# Antibody variants against adhesion G protein-coupled receptor A3

Target, the Ig-like domain of human adhesion G protein-coupled receptor A3: PSFYMTPSHRQVVFEGDSLPFQCMASYIDQDMQVLWYQDGRIVETDESQGIFVEKNMIHNCSLIASALTISNIQAGSTGNWGCHVQTKRGNNTRTVDIV

Starting antibody Fv (heavy chain H: and light chain L:, each numbered sequentially; target residues take no prefix): VH: QVQLVQSGAEVKKPGSSVKVSCKASGGAMQIIIISWVRQAPGQGLEYLGEVLLYTGYANYNKKFKGRVTITADKSTSTAYMELSSLRSEDTAVYYCARLELGKGGTVIPLAYWGQGTMVTVSS VL: DVVMTQSPLSLPVTLGQPASISCRSSQSLVDDDGDNLLNWFQQRPGQSPRRLIYKASNRASGVPDRFSGSGSGTDFTLKISRVEAEDVGVYYCMQSYELPYTFGQGTKLEIK

A model of the two together, with the target as the first chain:
Amino acid sequence: PSFYMTPSHRQVVFEGDSLPFQCMASYIDQDMQVLWYQDGRIVETDESQGIFVEKNMIHNCSLIASALTISNIQAGSTGNWGCHVQTKRGNNTRTVDIV
Amino acid sequence: QVQLVQSGAEVKKPGSSVKVSCKASGGAMQIIIISWVRQAPGQGLEYLGEVLLYTGYANYNKKFKGRVTITADKSTSTAYMELSSLRSEDTAVYYCARLELGKGGTVIPLAYWGQGTMVTVSS
Amino acid sequence: DVVMTQSPLSLPVTLGQPASISCRSSQSLVDDDGDNLLNWFQQRPGQSPRRLIYKASNRASGVPDRFSGSGSGTDFTLKISRVEAEDVGVYYCMQSYELPYTFGQGTKLEIK
Repeated sequence: PSFYMTPSHRQVVFEGDSLPFQCMASYIDQDMQVLWYQDGRIVETDESQGIFVEKNMIHNCSLIASALTISNIQAGSTGNWGCHVQTKRGNNTRTVDIV
Repeated sequence: QVQLVQSGAEVKKPGSSVKVSCKASGGAMQIIIISWVRQAPGQGLEYLGEVLLYTGYANYNKKFKGRVTITADKSTSTAYMELSSLRSEDTAVYYCARLELGKGGTVIPLAYWGQGTMVTVSS
Repeated sequence: DVVMTQSPLSLPVTLGQPASISCRSSQSLVDDDGDNLLNWFQQRPGQSPRRLIYKASNRASGVPDRFSGSGSGTDFTLKISRVEAEDVGVYYCMQSYELPYTFGQGTKLEIK
């Protein structure tokens, strides 16, 4: 099974940028979810902060995906961002440093 | 300052059930996965399963299928492990442990451990 | 389930001398990223286990640098370069490649 996230490793941003994140996993069970986090904190849609999370999308019963968008990068948008999936095979996560 | 505090020792009769709690602190908005591991007296460690507090999604060791139920209460950051149909061989210390998410997407299982809960099953 | 085998099961060591503990898995623990999903824990007498090493060779925060892990695939080693009195206890390897997580039998380290 694949587990994929963009951006990866390190992403330089400038104040005012829009930054999309994508996370996909190929392992499927009924209850699995993709969770987003920043510096260890769970992130959910917060329109006042320009944060939009598209919830879990299932493609062809073999993929689950989620997207997160920061519509207006601010100083508080930096840090270690990532996605996390708990599955029957174990825990998967990917992160990126936003600077 | 991640801390896991477990409920107190229990003495149970064969055939009954026990429910052990594990309260997590020091990361209320973090991804919190609590695993359960037991250790019979003088023996090694045995994984029972885990739960993601935010969703209540649990995974189980199939060896305990039908006897172990692992649940979560995210409002109190507490995980629960219930073992039913107790036998004398279930006498053990039951630990909870917490996964840590490290830099670069590193998953560190069982990174922090509770103090343990002694469960004694005797007639 | 992945079977984890430790040796030796008992390890008397003279204070200040090195110690080495072996762990073997019944299948490769290498994930899609090339990481070896093998962990080491220390349990001092009367205490809960604590983390030492993750991903075969990475020392957890707060663990002295006299502890080191090595190995890949199916064969792994934990080394203590100079054993101190506080190192007495039982050491466990654990695979985290697949559920259920499984532990080795433990190696009891004692000062002789």

All structures and binding changes here are computed predictions, unconfirmed by measurement.

## 1. H:Tyr57Lys and H:Ala58Ile

True or false: with H:Tyr57Lys and H:Ala58Ile, the antibody no longer binds as well as the starting design.

Prediction: False; it binds far better and becomes the running best. In CDR-H2, the tyrosine hydrogen-bonds to Asp29, whereas the positive lysine forms salt bridges with Asp29 and Asp31 and still lies against Gln86 and Thr87. H:Thr55 also gains contact with Leu35. Neither residue at H:58 steadily touches the target, so charge pairing is the likelier cause, although the two mutations are not tested separately.

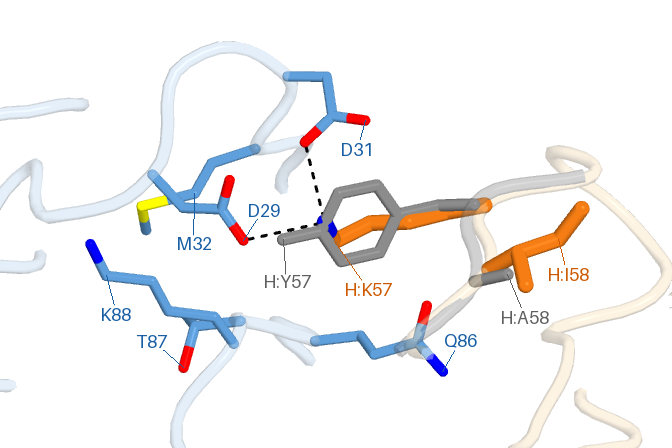
H:Tyr57Lys and H:Ala58Ile, with old side chains gray, new ones orange, and target residues including Asp29, Asp31 and Gln86 blue. Only one of the repeated predictions is pictured each time, with dashes for its possible hydrogen bonds; the text follows the consensus of the predictions, so the two can differ.

## 2. H:Lys57Ile and H:Gly105Tyr

True or false: H:Lys57Ile with H:Gly105Tyr makes the antibody a weaker binder.

Prediction: True, it becomes far weaker, and no reliable bound structure emerges. Isoleucine cannot keep the lysine's salt bridges, and tyrosine adds bulk where the CDR-H3 glycine's backbone hydrogen-bonds to Thr95. Either mutation, or both, could be responsible.

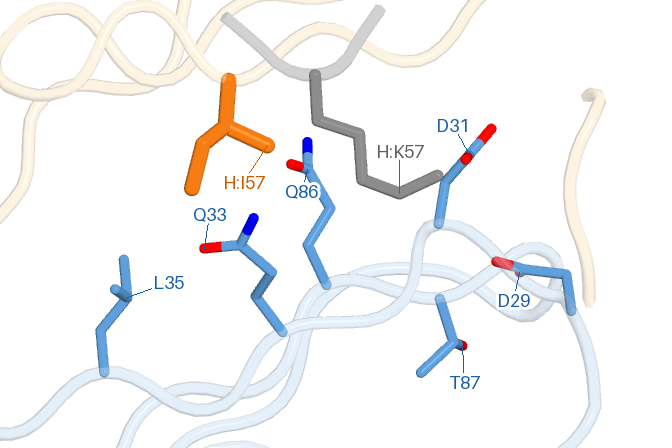
H:Lys57Ile near Asp29, Asp31, Gln86 and Thr87.

## 3. H:Met29Glu

Which direction does binding move with H:Met29Glu?

Prediction: Nowhere; it stays about flat, and methionine is kept. Both residues only graze Gly40 from CDR-H1, so the added charge apparently finds no partner.

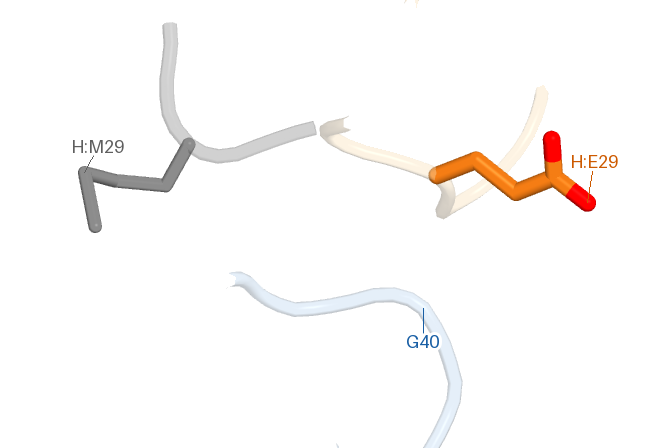
H:Met29Glu beside Gly40, with the earlier antibody overlaid on the mutant's pose.

## 4. H:Gly105Asp

Claim: the H:Gly105Asp mutant is a better binder than the running best. Agree or disagree?

Prediction: Agree, it binds better and is carried forward. This CDR-H3 position trades a backbone hydrogen bond to Thr95 for packing against Arg94. No salt bridge appears despite the opposite charges, so the benefit may come simply from having a side chain there.

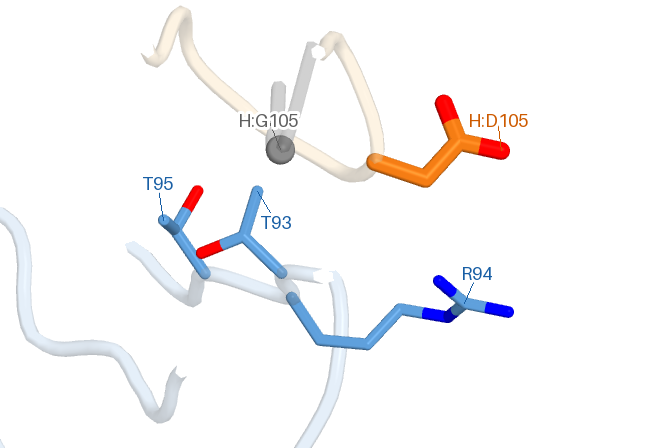
H:Gly105Asp with Thr93, Arg94 and Thr95.

## 5. H:Lys57Ala

Would H:Lys57Ala be a gain or a loss for binding?

Prediction: A large loss, so lysine stays. The mutant cannot be placed on the target with confidence. Alanine has neither the charge to pair with Asp29 and Asp31 nor the length to lie along Gln86 and Thr87, which suggests that the lysine anchors CDR-H2.

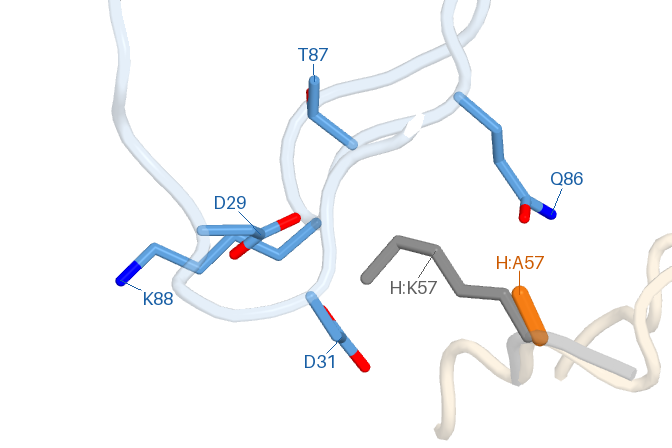
H:Lys57Ala overlaid on the earlier design's pose, near Asp29, Asp31 and Gln86.

## 6. H:Asp105Ser

True or false: with H:Asp105Ser, the antibody no longer binds as well as the running best.

Prediction: False; it binds better and takes over as the running best. Serine rests against Arg94 as aspartate does, so a negative charge seems unnecessary here. Elsewhere, H:Lys57 loses its salt bridge to Asp31. The contacts do not explain the gain.

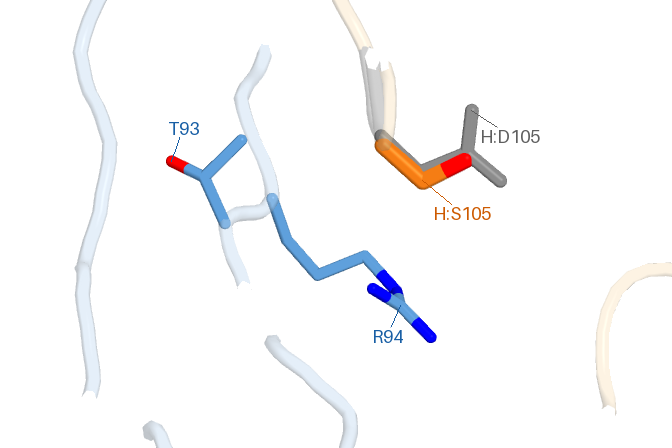
H:Asp105Ser beside Thr93 and Arg94.

## 7. H:Asn59Pro

True or false: H:Asn59Pro weakens binding to the target.

Prediction: True, and by a wide margin. The CDR-H2 asparagine hydrogen-bonds to the backbone of Thr87, while proline makes no lasting contact. CDR-H1 also loses packing against Leu35, Tyr37 and Arg41. Proline donates no hydrogen bond and restricts the backbone, so it may disturb how the whole heavy chain sits.

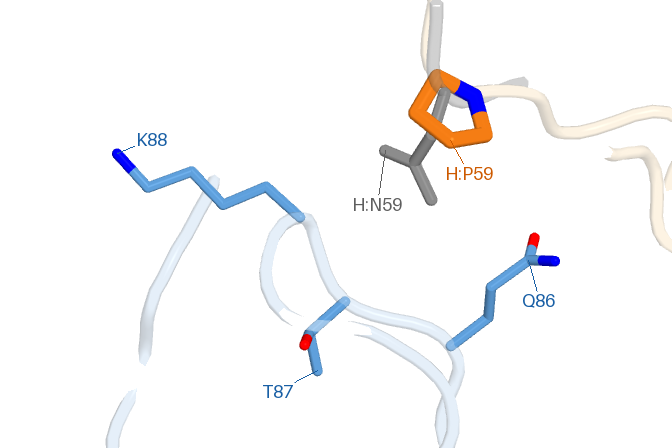
H:Asn59Pro with Gln86, Thr87 and Lys88.

## 8. H:Asn59Ser

Which way does binding move with H:Asn59Ser?

Prediction: It stays roughly level, and asparagine is retained. Serine hydrogen-bonds to Gln86 instead of Thr87. The light chain gains contacts with Gln86, Arg89 and Asn91, while H:Leu52 and H:Ser105 lose packing and H:Lys103 loses its salt bridge to Asp97. These changes plausibly cancel out.

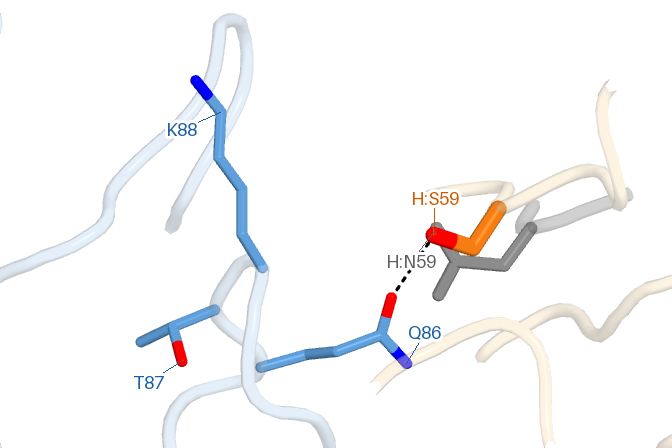
H:Asn59Ser with Gln86, Thr87 and Lys88.

## 9. H:Glu50Leu

Claim: the H:Glu50Leu mutant binds better than the running best. Agree or disagree?

Prediction: Disagree; it binds far worse. The CDR-H2 glutamate hydrogen-bonds to Gln86 and Asn91, which leucine merely brushes, and H:Ile31 loses contact with Leu35. A hydrocarbon side chain probably leaves those polar target residues without a bonding partner.

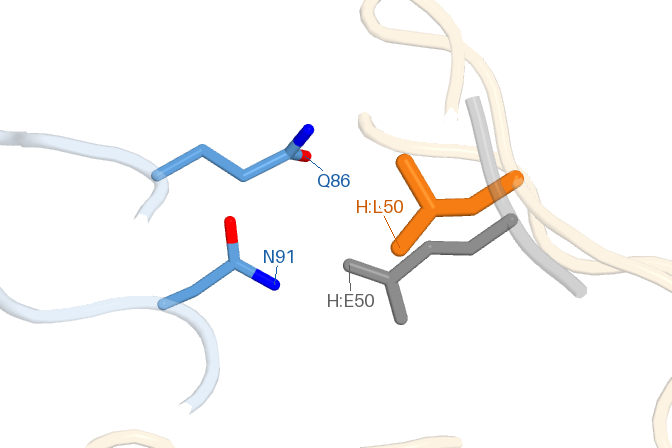
H:Glu50Leu facing Gln86 and Asn91.

## 10. H:Glu50Asn

Would H:Glu50Asn be a gain or a loss for binding?

Prediction: A loss, so glutamate stays. Asparagine hardly reaches Gln86 and makes neither of the glutamate's hydrogen bonds. H:Lys57 also slips off Gln86, and H:Val107 off Thr93. Polarity seems to soften the penalty relative to leucine, but the site appears to need glutamate's reach, its charge, or both.

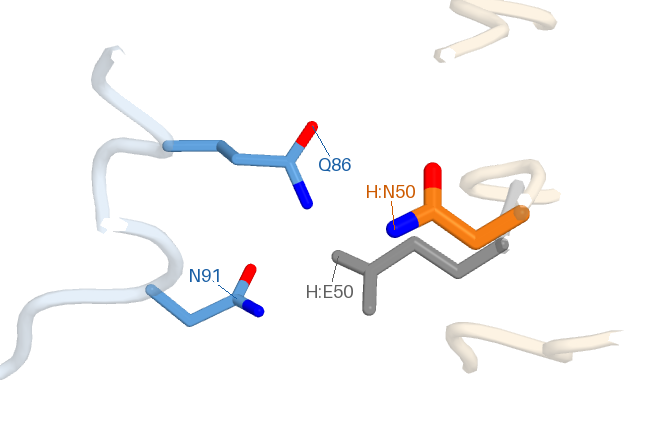
H:Glu50Asn facing Gln86 and Asn91.

## 11. L:Asp32Asn

True or false: with L:Asp32Asn, the antibody no longer binds as well as the running best.

Prediction: True, it binds less well. The CDR-L1 aspartate hydrogen-bonds to Ser2, whereas asparagine only skims Pro1 and Ser2. Since the two are similar in size, the charged carboxylate is probably the better acceptor here. New CDR-H2 contacts with Gln86 and Lys88 do not make up the difference.

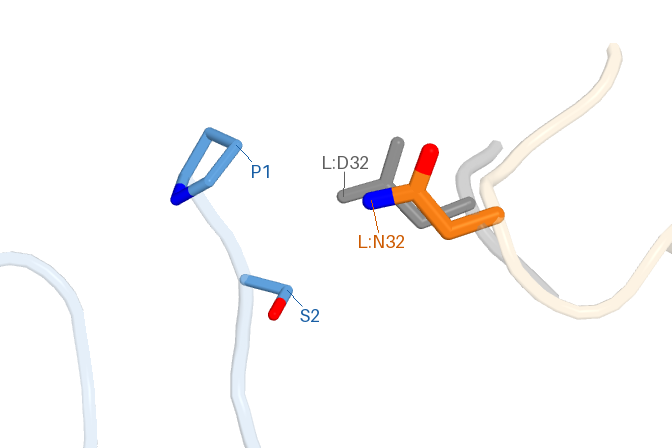
L:Asp32Asn next to Pro1 and Ser2.

## 12. H:Ser105Asn

True or false: H:Ser105Asn makes the antibody a weaker binder.

Prediction: False; binding barely shifts, and serine is kept. Both residues sit against Arg94, so a somewhat larger polar side chain seems to serve equally well.

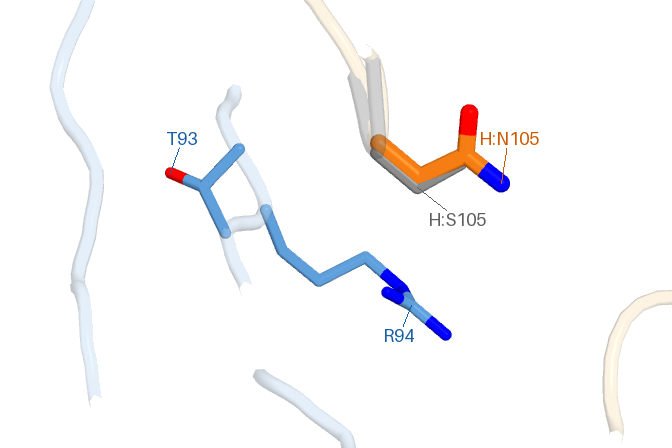
H:Ser105Asn beside Thr93 and Arg94.

## 13. L:Leu99Glu

In which direction does L:Leu99Glu move binding?

Prediction: Neither up nor down to speak of, so leucine remains. In CDR-L3, glutamate gives up contact with Gly90 but keeps the packing against Lys88 and Arg89 and the backbone-to-backbone hydrogen bond with Arg89. That bond needs no particular side chain, which may explain the tolerance. No salt bridge forms with either basic residue.

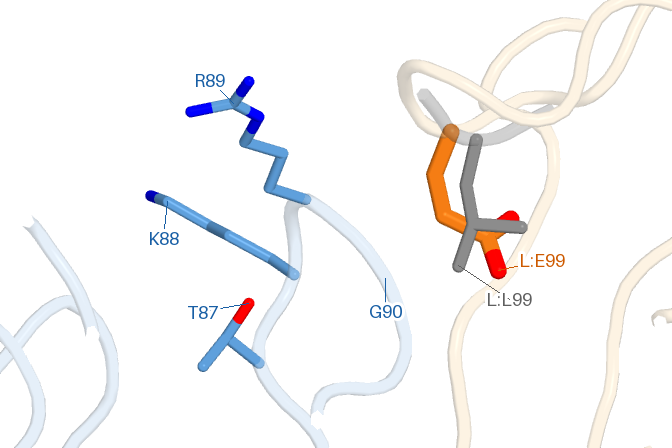
L:Leu99Glu alongside Lys88, Arg89 and Gly90.

## 14. H:Gly102Asn

Claim: the H:Gly102Asn mutant outperforms the running best. Agree or disagree?

Prediction: Disagree; it binds worse. The glycine lightly touches Thr93 and Thr95, and asparagine holds no steady contact. Nearby, H:Lys103 loses its salt bridge to Asp97 and H:Gly104 its backbone pairing with Thr95, although H:Ser105 gains a hydrogen bond to Thr95 and L:Asp32 meets Pro1. Glycine may permit a CDR-H3 shape that asparagine disfavors.

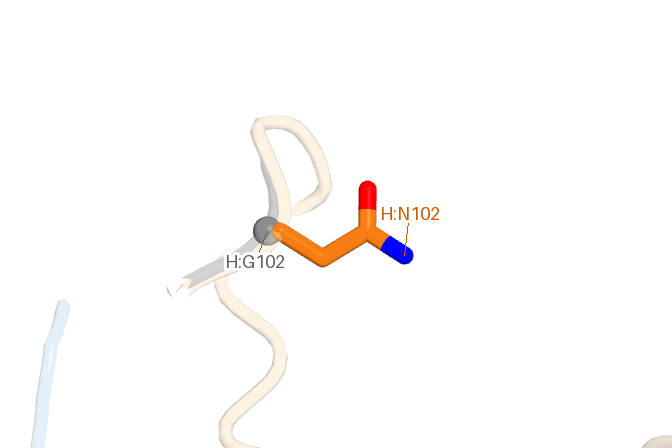
H:Gly102Asn, with no target residue close enough to be drawn.

## 15. H:Ser105Lys

Would H:Ser105Lys be a gain or a loss for binding?

Prediction: Neither one, and serine stays. Lysine keeps the contact with Arg94 despite their like charges, again suggesting that charge is not decisive here. The salt bridge between H:Lys103 and Asp97 disappears at no evident cost.

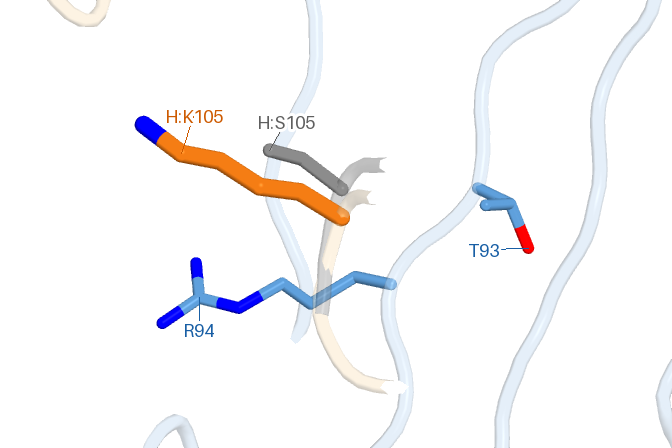
H:Ser105Lys beside Thr93 and Arg94.

## 16. H:Ser105Trp

True or false: with H:Ser105Trp, the antibody no longer binds as well as the running best.

Prediction: True, it binds far less well. Tryptophan keeps the Arg94 contact and adds His9, while H:Ile33 gains contact with Asn91. H:Lys103 loses its salt bridge, but it also does so in mutants that hold level. The contacts therefore leave the drop unexplained; the rigid ring may fit poorly where a flexible lysine can adapt.

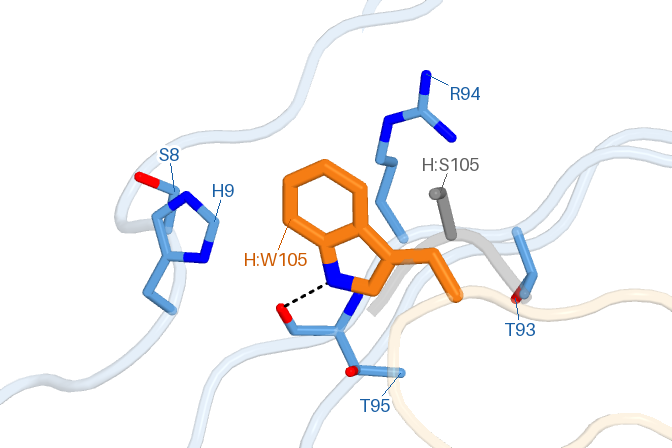
H:Ser105Trp among His9, Thr93, Arg94 and Thr95.

## 17. H:Leu101Ala

True or false: H:Leu101Ala weakens binding to the target.

Prediction: True, binding becomes weaker. The CDR-H3 leucine nestles against Tyr37, His84 and Thr93, while alanine scarcely reaches Thr93. The H:Lys103 salt bridge goes too, but lost nonpolar packing against the target's strands is the likelier cause.

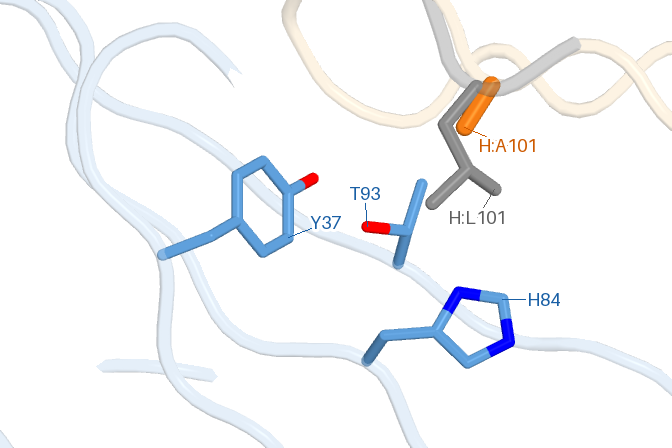
H:Leu101Ala with Tyr37, His84 and Thr93.

## 18. H:Ala28Thr

Which direction does binding move with H:Ala28Thr?

Prediction: Nowhere much, and alanine is kept. Either CDR-H1 residue makes only glancing contact with the loop of Asp39, Gly40 and Arg41, so the added hydroxyl and methyl groups seem to have little to engage.

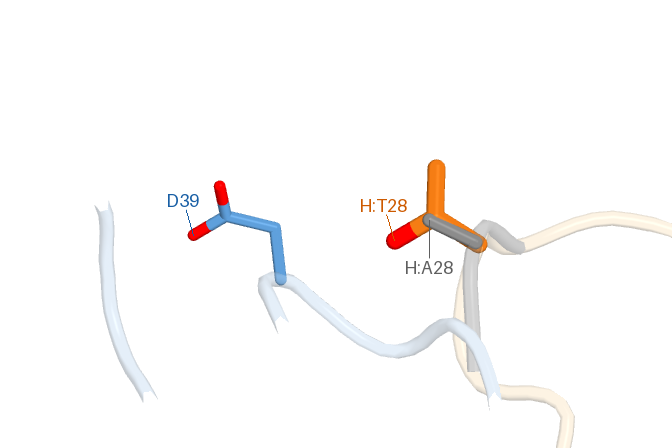
H:Ala28Thr near Asp39.

## What this target wants from a binder

The overall best is mutant 6, which carries H:Tyr57Lys, H:Ala58Ile and H:Gly105Ser and is predicted to bind far better than the starting design.

Its sequence: VH: QVQLVQSGAEVKKPGSSVKVSCKASGGAMQIIIISWVRQAPGQGLEYLGEVLLYTGKINYNKKFKGRVTITADKSTSTAYMELSSLRSEDTAVYYCARLELGKGSTVIPLAYWGQGTMVTVSS VL: DVVMTQSPLSLPVTLGQPASISCRSSQSLVDDDGDNLLNWFQQRPGQSPRRLIYKASNRASGVPDRFSGSGSGTDFTLKISRVEAEDVGVYYCMQSYELPYTFGQGTKLEIK

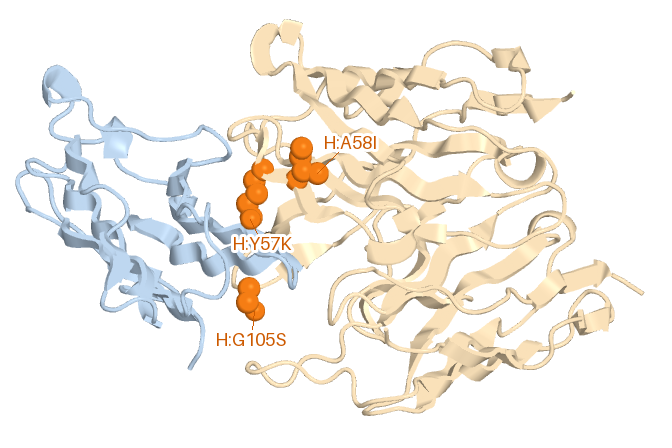
The whole final complex, with the target pale blue, the antibody pale orange, and side chains that differ from the start as orange spheres.

In CDR-H2, the predictions favor a long, positive lysine at H:57 beside Asp29 and Asp31, glutamate at H:50 to reach Gln86 and Asn91, and a small hydrogen-bonding residue, asparagine or serine, at H:59. In CDR-L1, they favor aspartate at L:32 to bond with Ser2.

In CDR-H3, they favor a hydrophobic leucine at H:101 against Tyr37, His84 and Thr93, glycine at H:102, and serine, asparagine or lysine at H:105 against Arg94. The modelled interface also includes packing by H:Ile31 and H:Tyr54 around Leu35 and Ile42, and a salt bridge from L:Asp33 to Arg94, though no mutant tests these. H:28, H:29 and L:99 each tolerate the one replacement tried.

The predictions argue against alanine at H:57 or H:101, a nonpolar or shorter residue at H:50, proline at H:59, asparagine at H:102 or L:32, and a ring as bulky as tryptophan at H:105.